# Antibody variants against a Pseudomonas DUF2591 protein

The target was a DUF2591 domain-containing protein from Pseudomonas: MSVVEVELRDLEGWALGWAVAQVLGVEVKLSAPHNGTYWRVALASTGYAYRPSTDWNQGGPLMDKYAKCFGMVTDSEPPKFRAFAHDAGPVGFCRIAGGSTILEAFCRALVRLHRGDVVLVPEVLVKPVEVAANAARPV

The starting antibody Fv, numbered sequentially along each chain, was: VH: QITLKESGPTLVKPTQTLTLTCTFSGFSLRSSGVDASWIRQPPGKALEWLALILQLNYKLNNPSLKSRLTVTKDTSKNQVVLTMTNMDPVDTATYYCARALRPYAFDYWGQGTLVTVSS VL: DIQMTQSPSSLSTSVGDRVTITCRASQGIKSRLAWYQQKPGKAPKLLIYEASRLQSGVASRFSGSGSGTDFTFTISSLQPEDVATYFCQQARPSGRTFGQGTKLEIK

Computed backbone of the complex, before any changes:
């Protein structure tokens, strides 16, 4: 499978989850679409979906460990969230990122801390699967 | 103390296949999402990036060499292996393995191994 | 397919002098640029990443600046141990290219 560059500000959903897995060393696999239009990210050990940017059960423990602070920013339309992620090393680095939710902002901040503003992700996670149309087309 | 060391043949005949191994010490390829890369430098010339290997054996090859390159990761031996087919005298170079820091830059390099391609 | 052009190709200056090396990318690369030092017979050593960030353990006399297509590497006060060849590298994740190098010598 090929990989593509994605700007951090465009990194979301399954692609963001995959990037978080790379940063944290979480072993994942890609699951083919079943009744859906996208490839998904799953934990290699259990097969359960890995989506820390949307699943609080997965993202919340990560925020508890790596988030410095976060909050809503109301100076834009629609309102956005900011989050700071830190590396708990002896010097300590911190990075901020934004998102449409707290978990998205935090996951992006964590990825920015380790990968910067451009990341490599499997192409299948950023492109929808083509769906064949069975209905007659308009003329 | 992180170190990388290249090993393999130093003399290869034209058309033969080169296999180089990079052995990592001071950290484990199994325990992190660390990326590894191969870079070469012909004598007196610029560095040329060859390949990068990610988690799950996802890889990027230099497009000009893509059909000739294979890179694999063996976490049980803590090694990354480069295979390059159909060697030619123009491929004579020092071959380095390197660790890719946040895929932007290479923060740890091996000492390099000179591979000479001649009959 | 981004070409990196360094200037000058060689430079001879005195201990204590300010050294400036430039690097130009054929396309915009934002701040995705690294600088390396390479001494004869040795592997490159990373000095600067993300155009301006100093690698851990690197002396503060080294610095970098720039974004887009034009980048500058500076040694504020040249030391004898800084005699080496210096390379820039565009650091896009999907493809990397190195400049041809600048050989730095002391008069």
């Amino acid at each position: 499978m090929s990989v593509v560059e994605v700007e951090l500000r465009d990194l979301e959903g399954w692609a963001l989850g995959w990037a978080v897995a790379q940063v944290l060393g979480v072993e994942v696999k890609l699951s083919a679409p079943h009744n859906g239009t996208y490839w998904r990210v799953a934990l290699a050990s259990t097969g359960y979906a890995y989506r820390p940017s949307t699943d609080w059960n997965q993202g919340g423990p990560l925020m508890d460990k790596y988030a410095k602070c976060f909050g809503m920013v109301t100076d834009s339309e629609p309102p956005k969230f900011r989050a700071f992620a830190h590396d708990a090393g002896p010097v300590g680095f911190c990075r901020i990122a934004g998102g449409s939710t707290i978990l998205e902002a935090f996951c992006r901040a964590l990825v920015r801390l380790h990968r910067g503003d451009v990341v490599l992700v499997p192409e299948v996670l950023v492109k929808p699967v083509e769906v064949a149309a069975n209905a007659a087309r308009p003329v | 103390q992180i170190t990388l060391k290249e090993s393999g043949p130093t003399l290869v005949k034209p058309t033969q296949t080169l296999t180089l191994t990079c052995t990592f010490s001071g950290f484990s390829l199994r325990s992190s999402g660390v990326d590894a890369s191969w870079i070469r430098q012909p004598p007196g010339k610029a560095l040329e990036w060859l390949a990068l290997i990610l988690q799950l054996n996802y890889k990027l090859n230099n497009p000009s060499l893509k059909s000739r390159l294979t890179v694999t990761k063996d976490t049980s031996k803590n090694q990354v292996v480069l295979t390059m087919t159909n060697m030619d005298p123009v491929d004579t170079a020092t071959y380095y393995c390197a660790r890719a820091l946040r895929p932007y830059a290479f923060d740890y390099w091996g000492q390099g191994t000179l591979v000479t391609v001649s009959s | 397919d981004i070409q990196m052009t360094q200037s000058p190709s060689s430079l001879s200056t005195s201990v204590g002098d300010r050294v400036t090396i430039t690097c130009r990318a054929s396309q915009g690369i934002k701040s995705r640029l690294a600088w390396y030092q390479q001494k004869p017979g040795k592997a490159p050593k990373l000095l600067i990443y993300e155009a301006s960030r100093l690698q851990s353990g690197v002396a503060s006399r080294f610095s970098g600046s720039g974004s887009g297509t034009d980048f500058t590497f500076t040694i504020s006060s040249l030391q004898p141990e800084d005699v080496a060849t210096y390379f820039c590298q565009q650091a896009r994740p999907s493809g990397r290219t190195f400049g041809q190098g600048t050989k730095l010598e002391i008069k």

All structures and binding effects here came from computation rather than experiment.

## 1. Light-chain R92F

The first mutation, light-chain R92F, was predicted to impair binding severely. Arg92, in CDR-L3, had formed a salt bridge with target Glu5, which phenylalanine could not supply. No reliable pose emerged, so the lost charge pair was only a likely explanation. The starting design remained the parent.

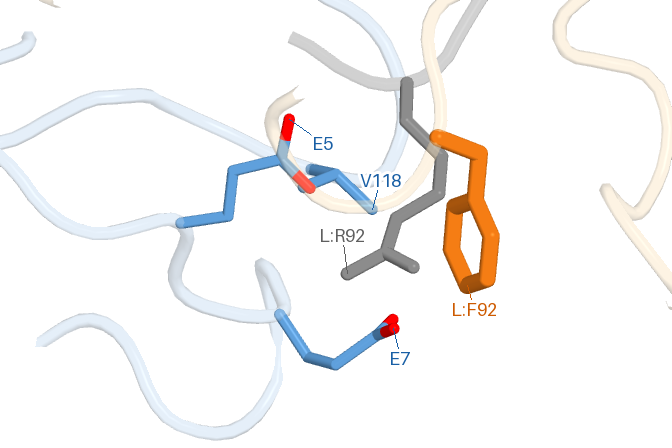
Light-chain R92F near target Glu5, Glu7 and Val118, with the old side chain gray, the new one orange and target residues blue. Dashes in these pictures mark polar contacts in a single prediction; the text goes by what most predictions agree on, which may be fewer bonds.

## 2. Heavy-chain L60H + light-chain S94G

Heavy-chain L60H + light-chain S94G made a far poorer predicted binder. In the parent, Leu60 of CDR-H2 lay against target Val3 and Leu120, while Ser94 of CDR-L3 hydrogen-bonded to target Glu5 through both backbone and side chain. The new design could not be placed with confidence, and either mutation could have been responsible.

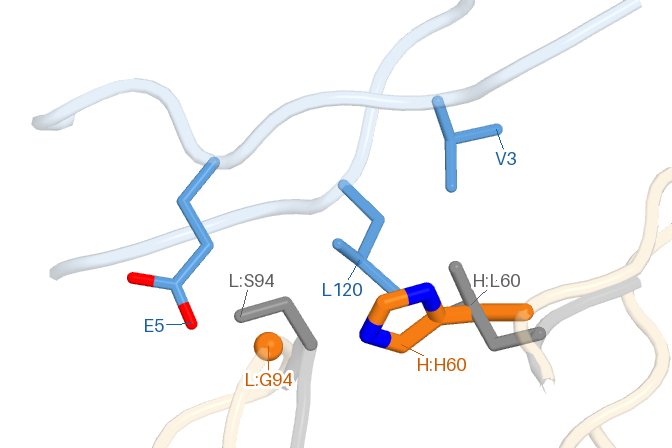
Heavy-chain L60H + light-chain S94G with target Val3, Glu5 and Leu120.

## 3. Heavy-chain R102E + light-chain R92K

With heavy-chain R102E + light-chain R92K, predicted binding was much weaker. Arg102 in CDR-H3 had touched target Leu113 and His114 and hydrogen-bonded to the Leu113 backbone. One mutation reversed its charge, and the other shortened the partner of target Glu5. The pose was uncertain, and the two effects could not be separated.

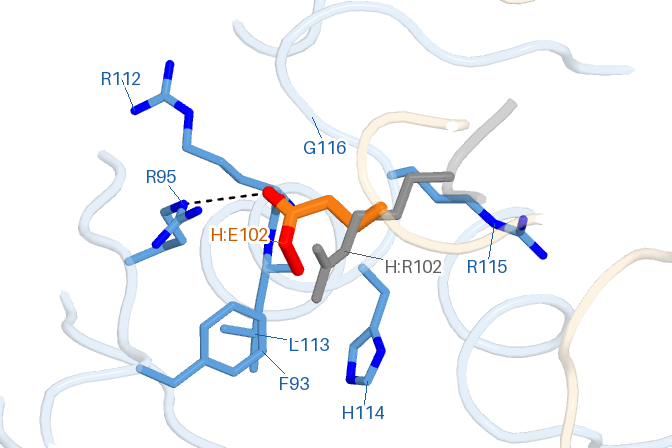
Heavy-chain R102E beside target Phe93, Arg95 and Arg112 through Gly116.

## 4. Heavy-chain R102K + light-chain R32Y

Heavy-chain R102K + light-chain R32Y was predicted to improve binding. In CDR-L1, Tyr32 gave up arginine's salt bridge to target Glu7 but hydrogen-bonded to the backbone of target Arg115, Asp117 and Val118. Light-chain Lys30 also settled against that valine. Heavy-chain Lys102 only grazed the target, so the tyrosine seemed the likelier contributor, though it was never tested alone. This design became the parent.

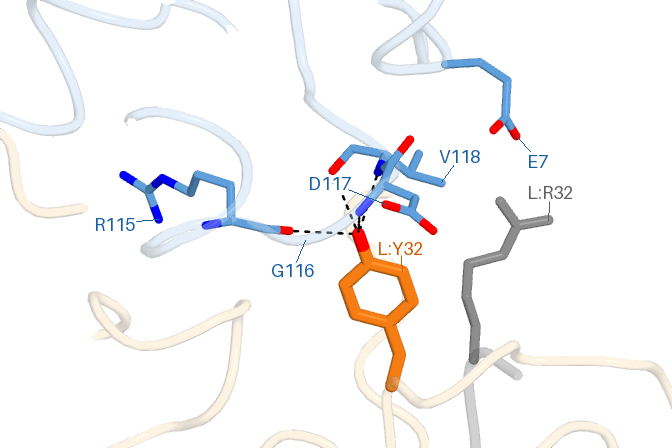
Light-chain R32Y with target Glu7 and Arg115 through Val118.

## 5. Heavy-chain L56N + light-chain K30S

Next came heavy-chain L56N + light-chain K30S, a poorer predicted binder. In CDR-L1, serine lost the lysine's salt bridge to target Glu7 and its contacts with target Asp117 and Val118. In CDR-H2, position 56 moved from target Lys29 to Trp18, and hydrogen bonds rearranged elsewhere. Either the lost charge pair or that shift could have mattered.

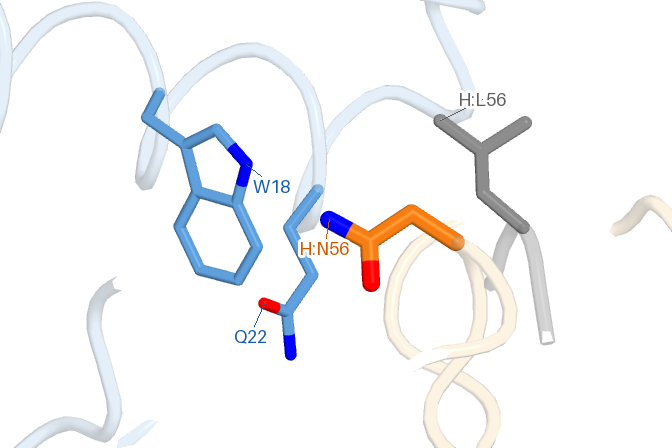
Heavy-chain L56N near target Trp18 and Gln22, with the parent overlaid on the new pose.

## 6. Heavy-chain S32R

Heavy-chain S32R left predicted binding about the same. Ser32 in CDR-H1 had brushed target Gln22 and Gly25, whereas arginine hydrogen-bonded to target His114. Perhaps the cost of ordering a long, flexible side chain offset that bond. The mutation was not kept.

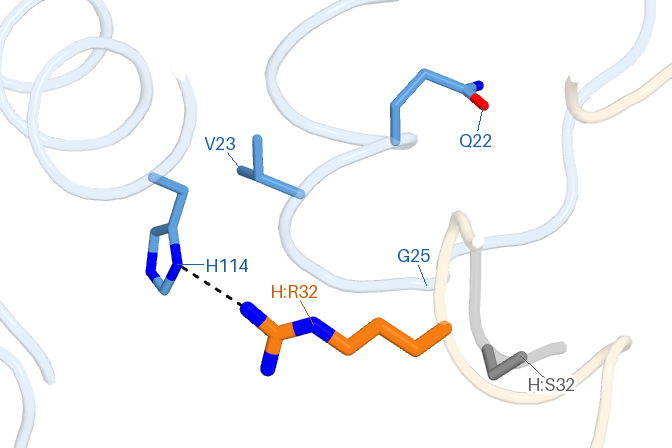
Heavy-chain S32R with target Gln22, Gly25 and His114.

## 7. Heavy-chain L60A

Heavy-chain L60A was predicted to diminish binding. Leucine had covered target Val3 and Leu120, but alanine scarcely reached Val3. Together with the earlier histidine design, this suggested that the patch favored a substantial nonpolar side chain.

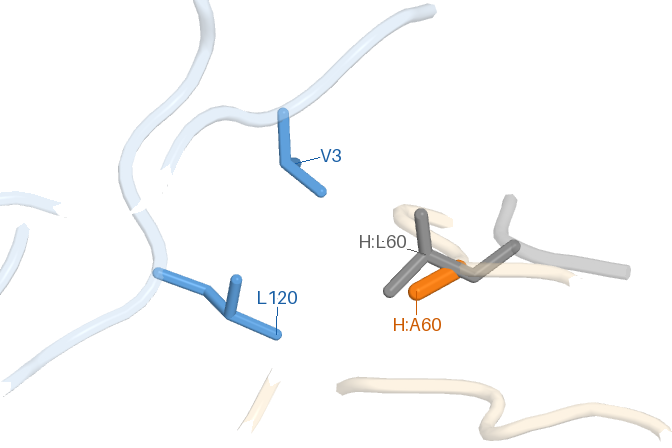
Heavy-chain L60A beside target Val3 and Leu120.

## 8. Heavy-chain P103N + light-chain R53I

Predicted binding was weaker with heavy-chain P103N + light-chain R53I. Pro103 in CDR-H3 had rested on target His114 and Arg115, and asparagine kept only the latter contact. In CDR-L2, isoleucine removed a positive charge near target Arg95 but also lost contact with target Phe93.

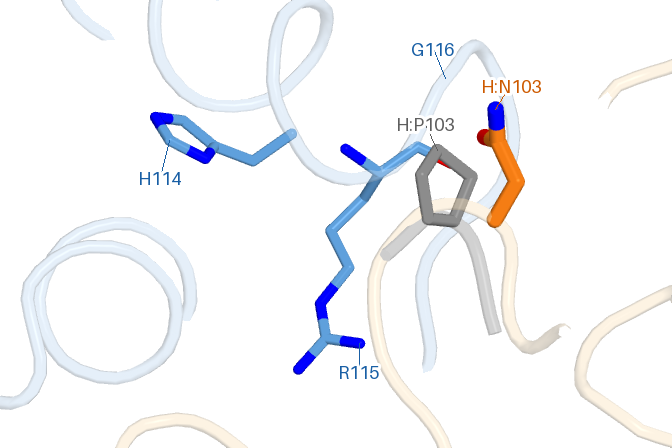
Heavy-chain P103N with target His114, Arg115 and Gly116.

## 9. Light-chain R53G

Light-chain R53G made little difference to predicted binding and was not carried forward. Glycine had no lasting target contact, so losing the packing on target Phe93 may have balanced relief from repulsion by target Arg95. That hinted that heavy-chain P103N had been the costlier half of the previous pair.

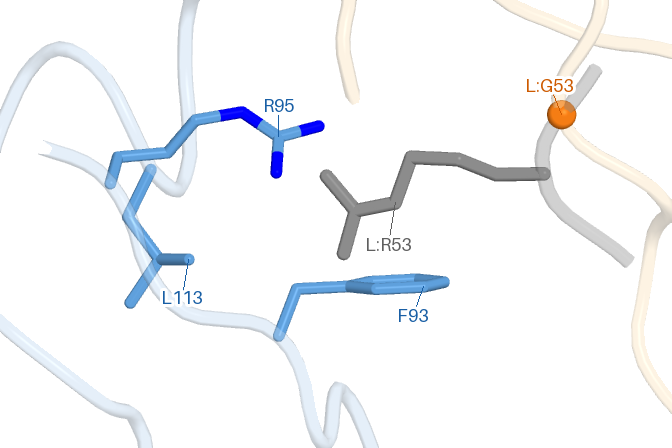
Light-chain R53G near target Phe93, Arg95 and Leu113.

## 10. Light-chain P93A + S94H

Light-chain P93A + S94H was predicted to impair binding. Pro93 in CDR-L3 had fitted against target Glu5, Val118 and Leu120, while alanine only skimmed Glu5. Next door, His94 reached target Leu120 and kept the backbone hydrogen bond to Glu5, but lost the one from serine's hydroxyl. New contacts elsewhere evidently did not compensate.

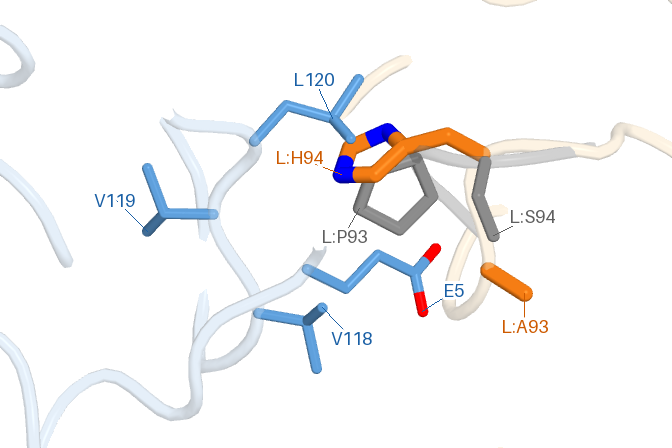
Light-chain P93A + S94H with target Glu5 and Val118 through Leu120.

## 11. Heavy-chain P103D

Heavy-chain P103D gave a poorer predicted binder. An acid beside target Arg115 might have looked attractive, but no salt bridge formed. Aspartate made only glancing contact with target His114 and Arg115, where proline had packed, suggesting that coverage mattered more than charge here.

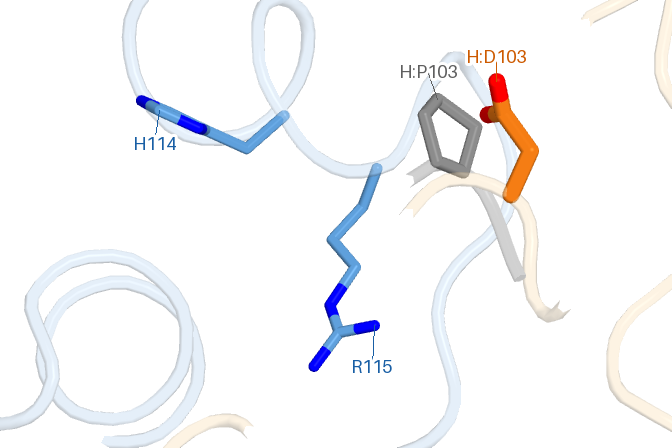
Heavy-chain P103D beside target His114 and Arg115.

## 12. Heavy-chain P103Y

Heavy-chain P103Y was predicted to boost binding greatly. Tyrosine extended the proline's footprint across target Leu113 through Gly116, where a helix ended. Its side chain hydrogen-bonded to the backbone of target Arg112, and its backbone paired with that of target His114. A broad ring with a polar tip apparently offered reach that asparagine and aspartate lacked. This design became the parent.

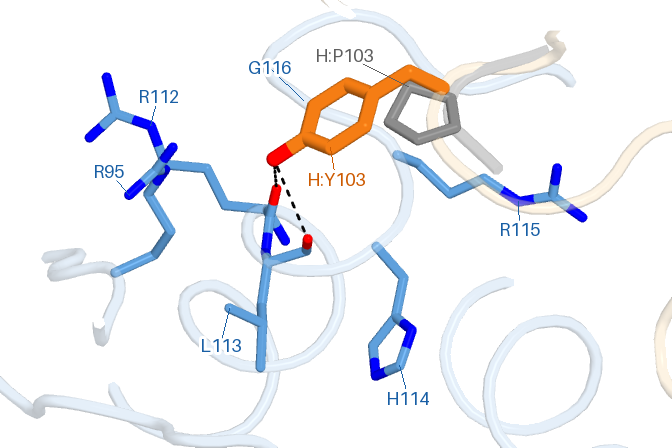
Heavy-chain P103Y with target Arg95 and Arg112 through Gly116.

## 13. Light-chain P93Y

With light-chain P93Y, predicted binding was far weaker. This tyrosine lost proline's contacts with target Val118 and Leu120 and hardly met target Glu5. Heavy-chain Tyr104 also switched its hydrogen bond from the backbone of target Val118 to that of Leu120, suggesting that the extra bulk had displaced the interface.

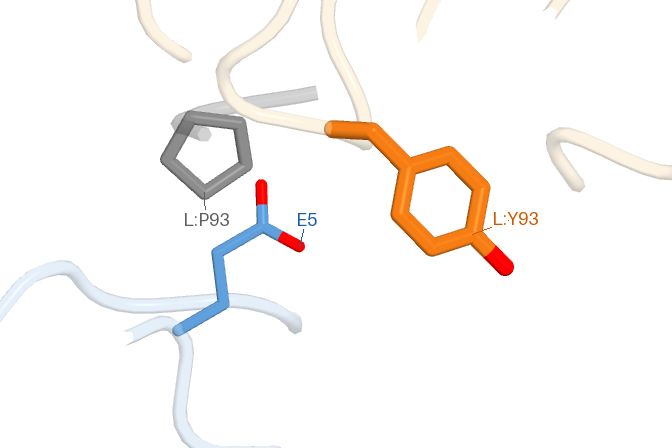
Light-chain P93Y near target Glu5, with the parent overlaid on the new pose.

## 14. Heavy-chain Y104D

Heavy-chain Y104D was predicted to diminish binding. Tyr104 in CDR-H3 had leaned on target Arg115 and hydrogen-bonded to the target Val118 backbone. Aspartate exchanged both for a salt bridge with that arginine, which also lost its bond to the heavy-chain Leu101 backbone. The charge pair apparently did not repay those losses.

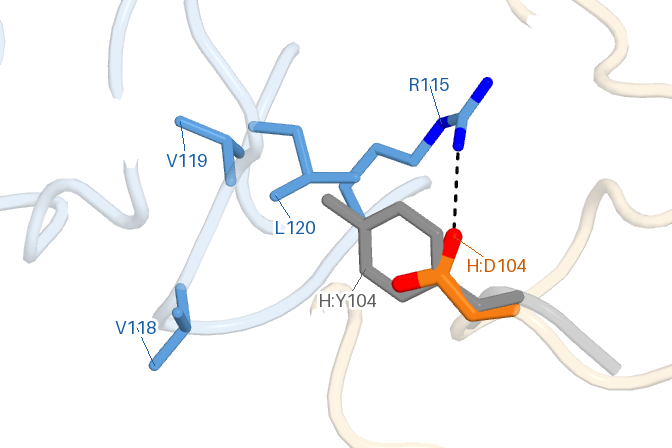
Heavy-chain Y104D with target Arg115 and Val118 through Leu120.

## 15. Heavy-chain N57R

Predicted binding was essentially unchanged by heavy-chain N57R. Neither side chain at this CDR-H2 position steadily engaged the target. Losses elsewhere, including a salt bridge from heavy-chain Arg30 to target Glu27, carried no evident cost. The parent was retained.

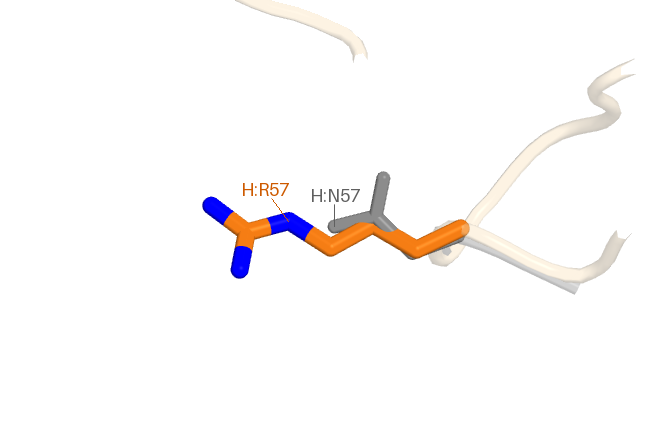
Heavy-chain N57R, with no target residue close enough to draw.

## 16. Light-chain P93L

Light-chain P93L produced a much poorer predicted binder. Although nonpolar, leucine lost contact with target Val118 and Leu120, and light-chain Ser94 lost its side-chain hydrogen bond to target Glu5. Smaller and larger replacements had now given up the same packing, which pointed to proline's compact ring and constrained backbone.

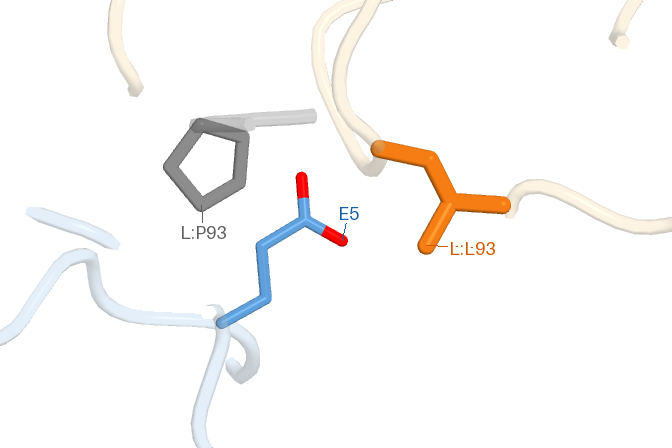
Light-chain P93L near target Glu5, with the parent overlaid on the new pose.

## 17. Heavy-chain L54I

Heavy-chain L54I gave a better predicted binder and was kept. Leu54 in CDR-H2 had contacted target Leu120. Isoleucine only brushed target Val3 and Trp18, while heavy-chain Leu52 took over the Leu120 contact and heavy-chain Arg30 lost its salt bridge. These contacts did not clearly explain the gain.

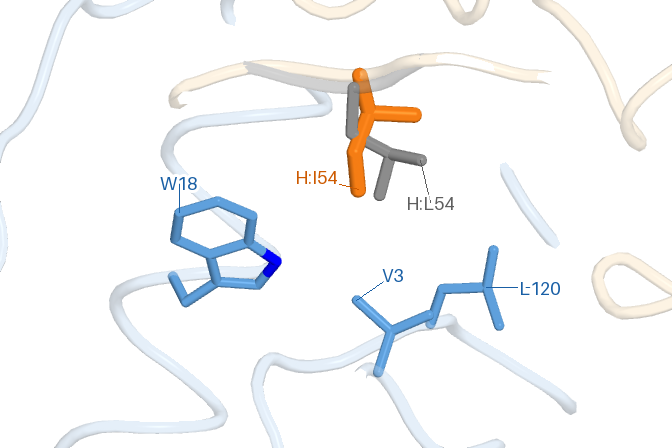
Heavy-chain L54I with target Val3, Trp18 and Leu120.

## What the predictions favored

The best design carried heavy-chain L54I + R102K + P103Y and light-chain R32Y. Its interface was modelled with confidence, and its predicted binding was far stronger than that of the starting design.

Its sequence was: VH: QITLKESGPTLVKPTQTLTLTCTFSGFSLRSSGVDASWIRQPPGKALEWLALIIQLNYKLNNPSLKSRLTVTKDTSKNQVVLTMTNMDPVDTATYYCARALKYYAFDYWGQGTLVTVSS VL: DIQMTQSPSSLSTSVGDRVTITCRASQGIKSYLAWYQQKPGKAPKLLIYEASRLQSGVASRFSGSGSGTDFTFTISSLQPEDVATYFCQQARPSGRTFGQGTKLEIK

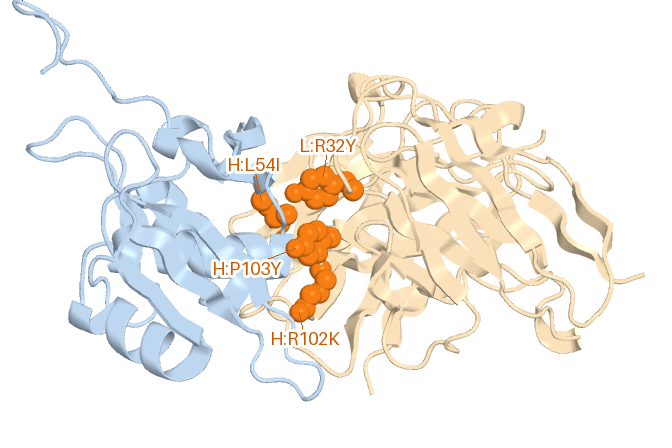
The final complex, with the target pale blue, the antibody pale orange and side chains that differ from the start as orange spheres.

So what did this target want? Along target Arg112 through Val118, the predictions favored tyrosines, which could cover the surface while hydrogen-bonding to backbone. Heavy-chain Tyr103 gave the clearest evidence, heavy-chain Tyr104 outperformed aspartate, and light-chain Tyr32 fitted the pattern, although it arrived in a pair.

Around target Val3 and Leu120, they favored aliphatic side chains, with leucine at heavy-chain position 60 and isoleucine at 54. At target Glu5 and Glu7, they favored keeping light-chain Arg92 and, on evidence from paired mutations, the hydroxyl of light-chain Ser94 and the charge of light-chain Lys30. Heavy-chain positions 32 and 57 and light-chain position 53 each tolerated a change without benefit.

The predictions argued against replacing light-chain Pro93, trimming heavy-chain Leu60, or putting aspartate at heavy-chain position 103 or 104 merely because target Arg115 lay nearby.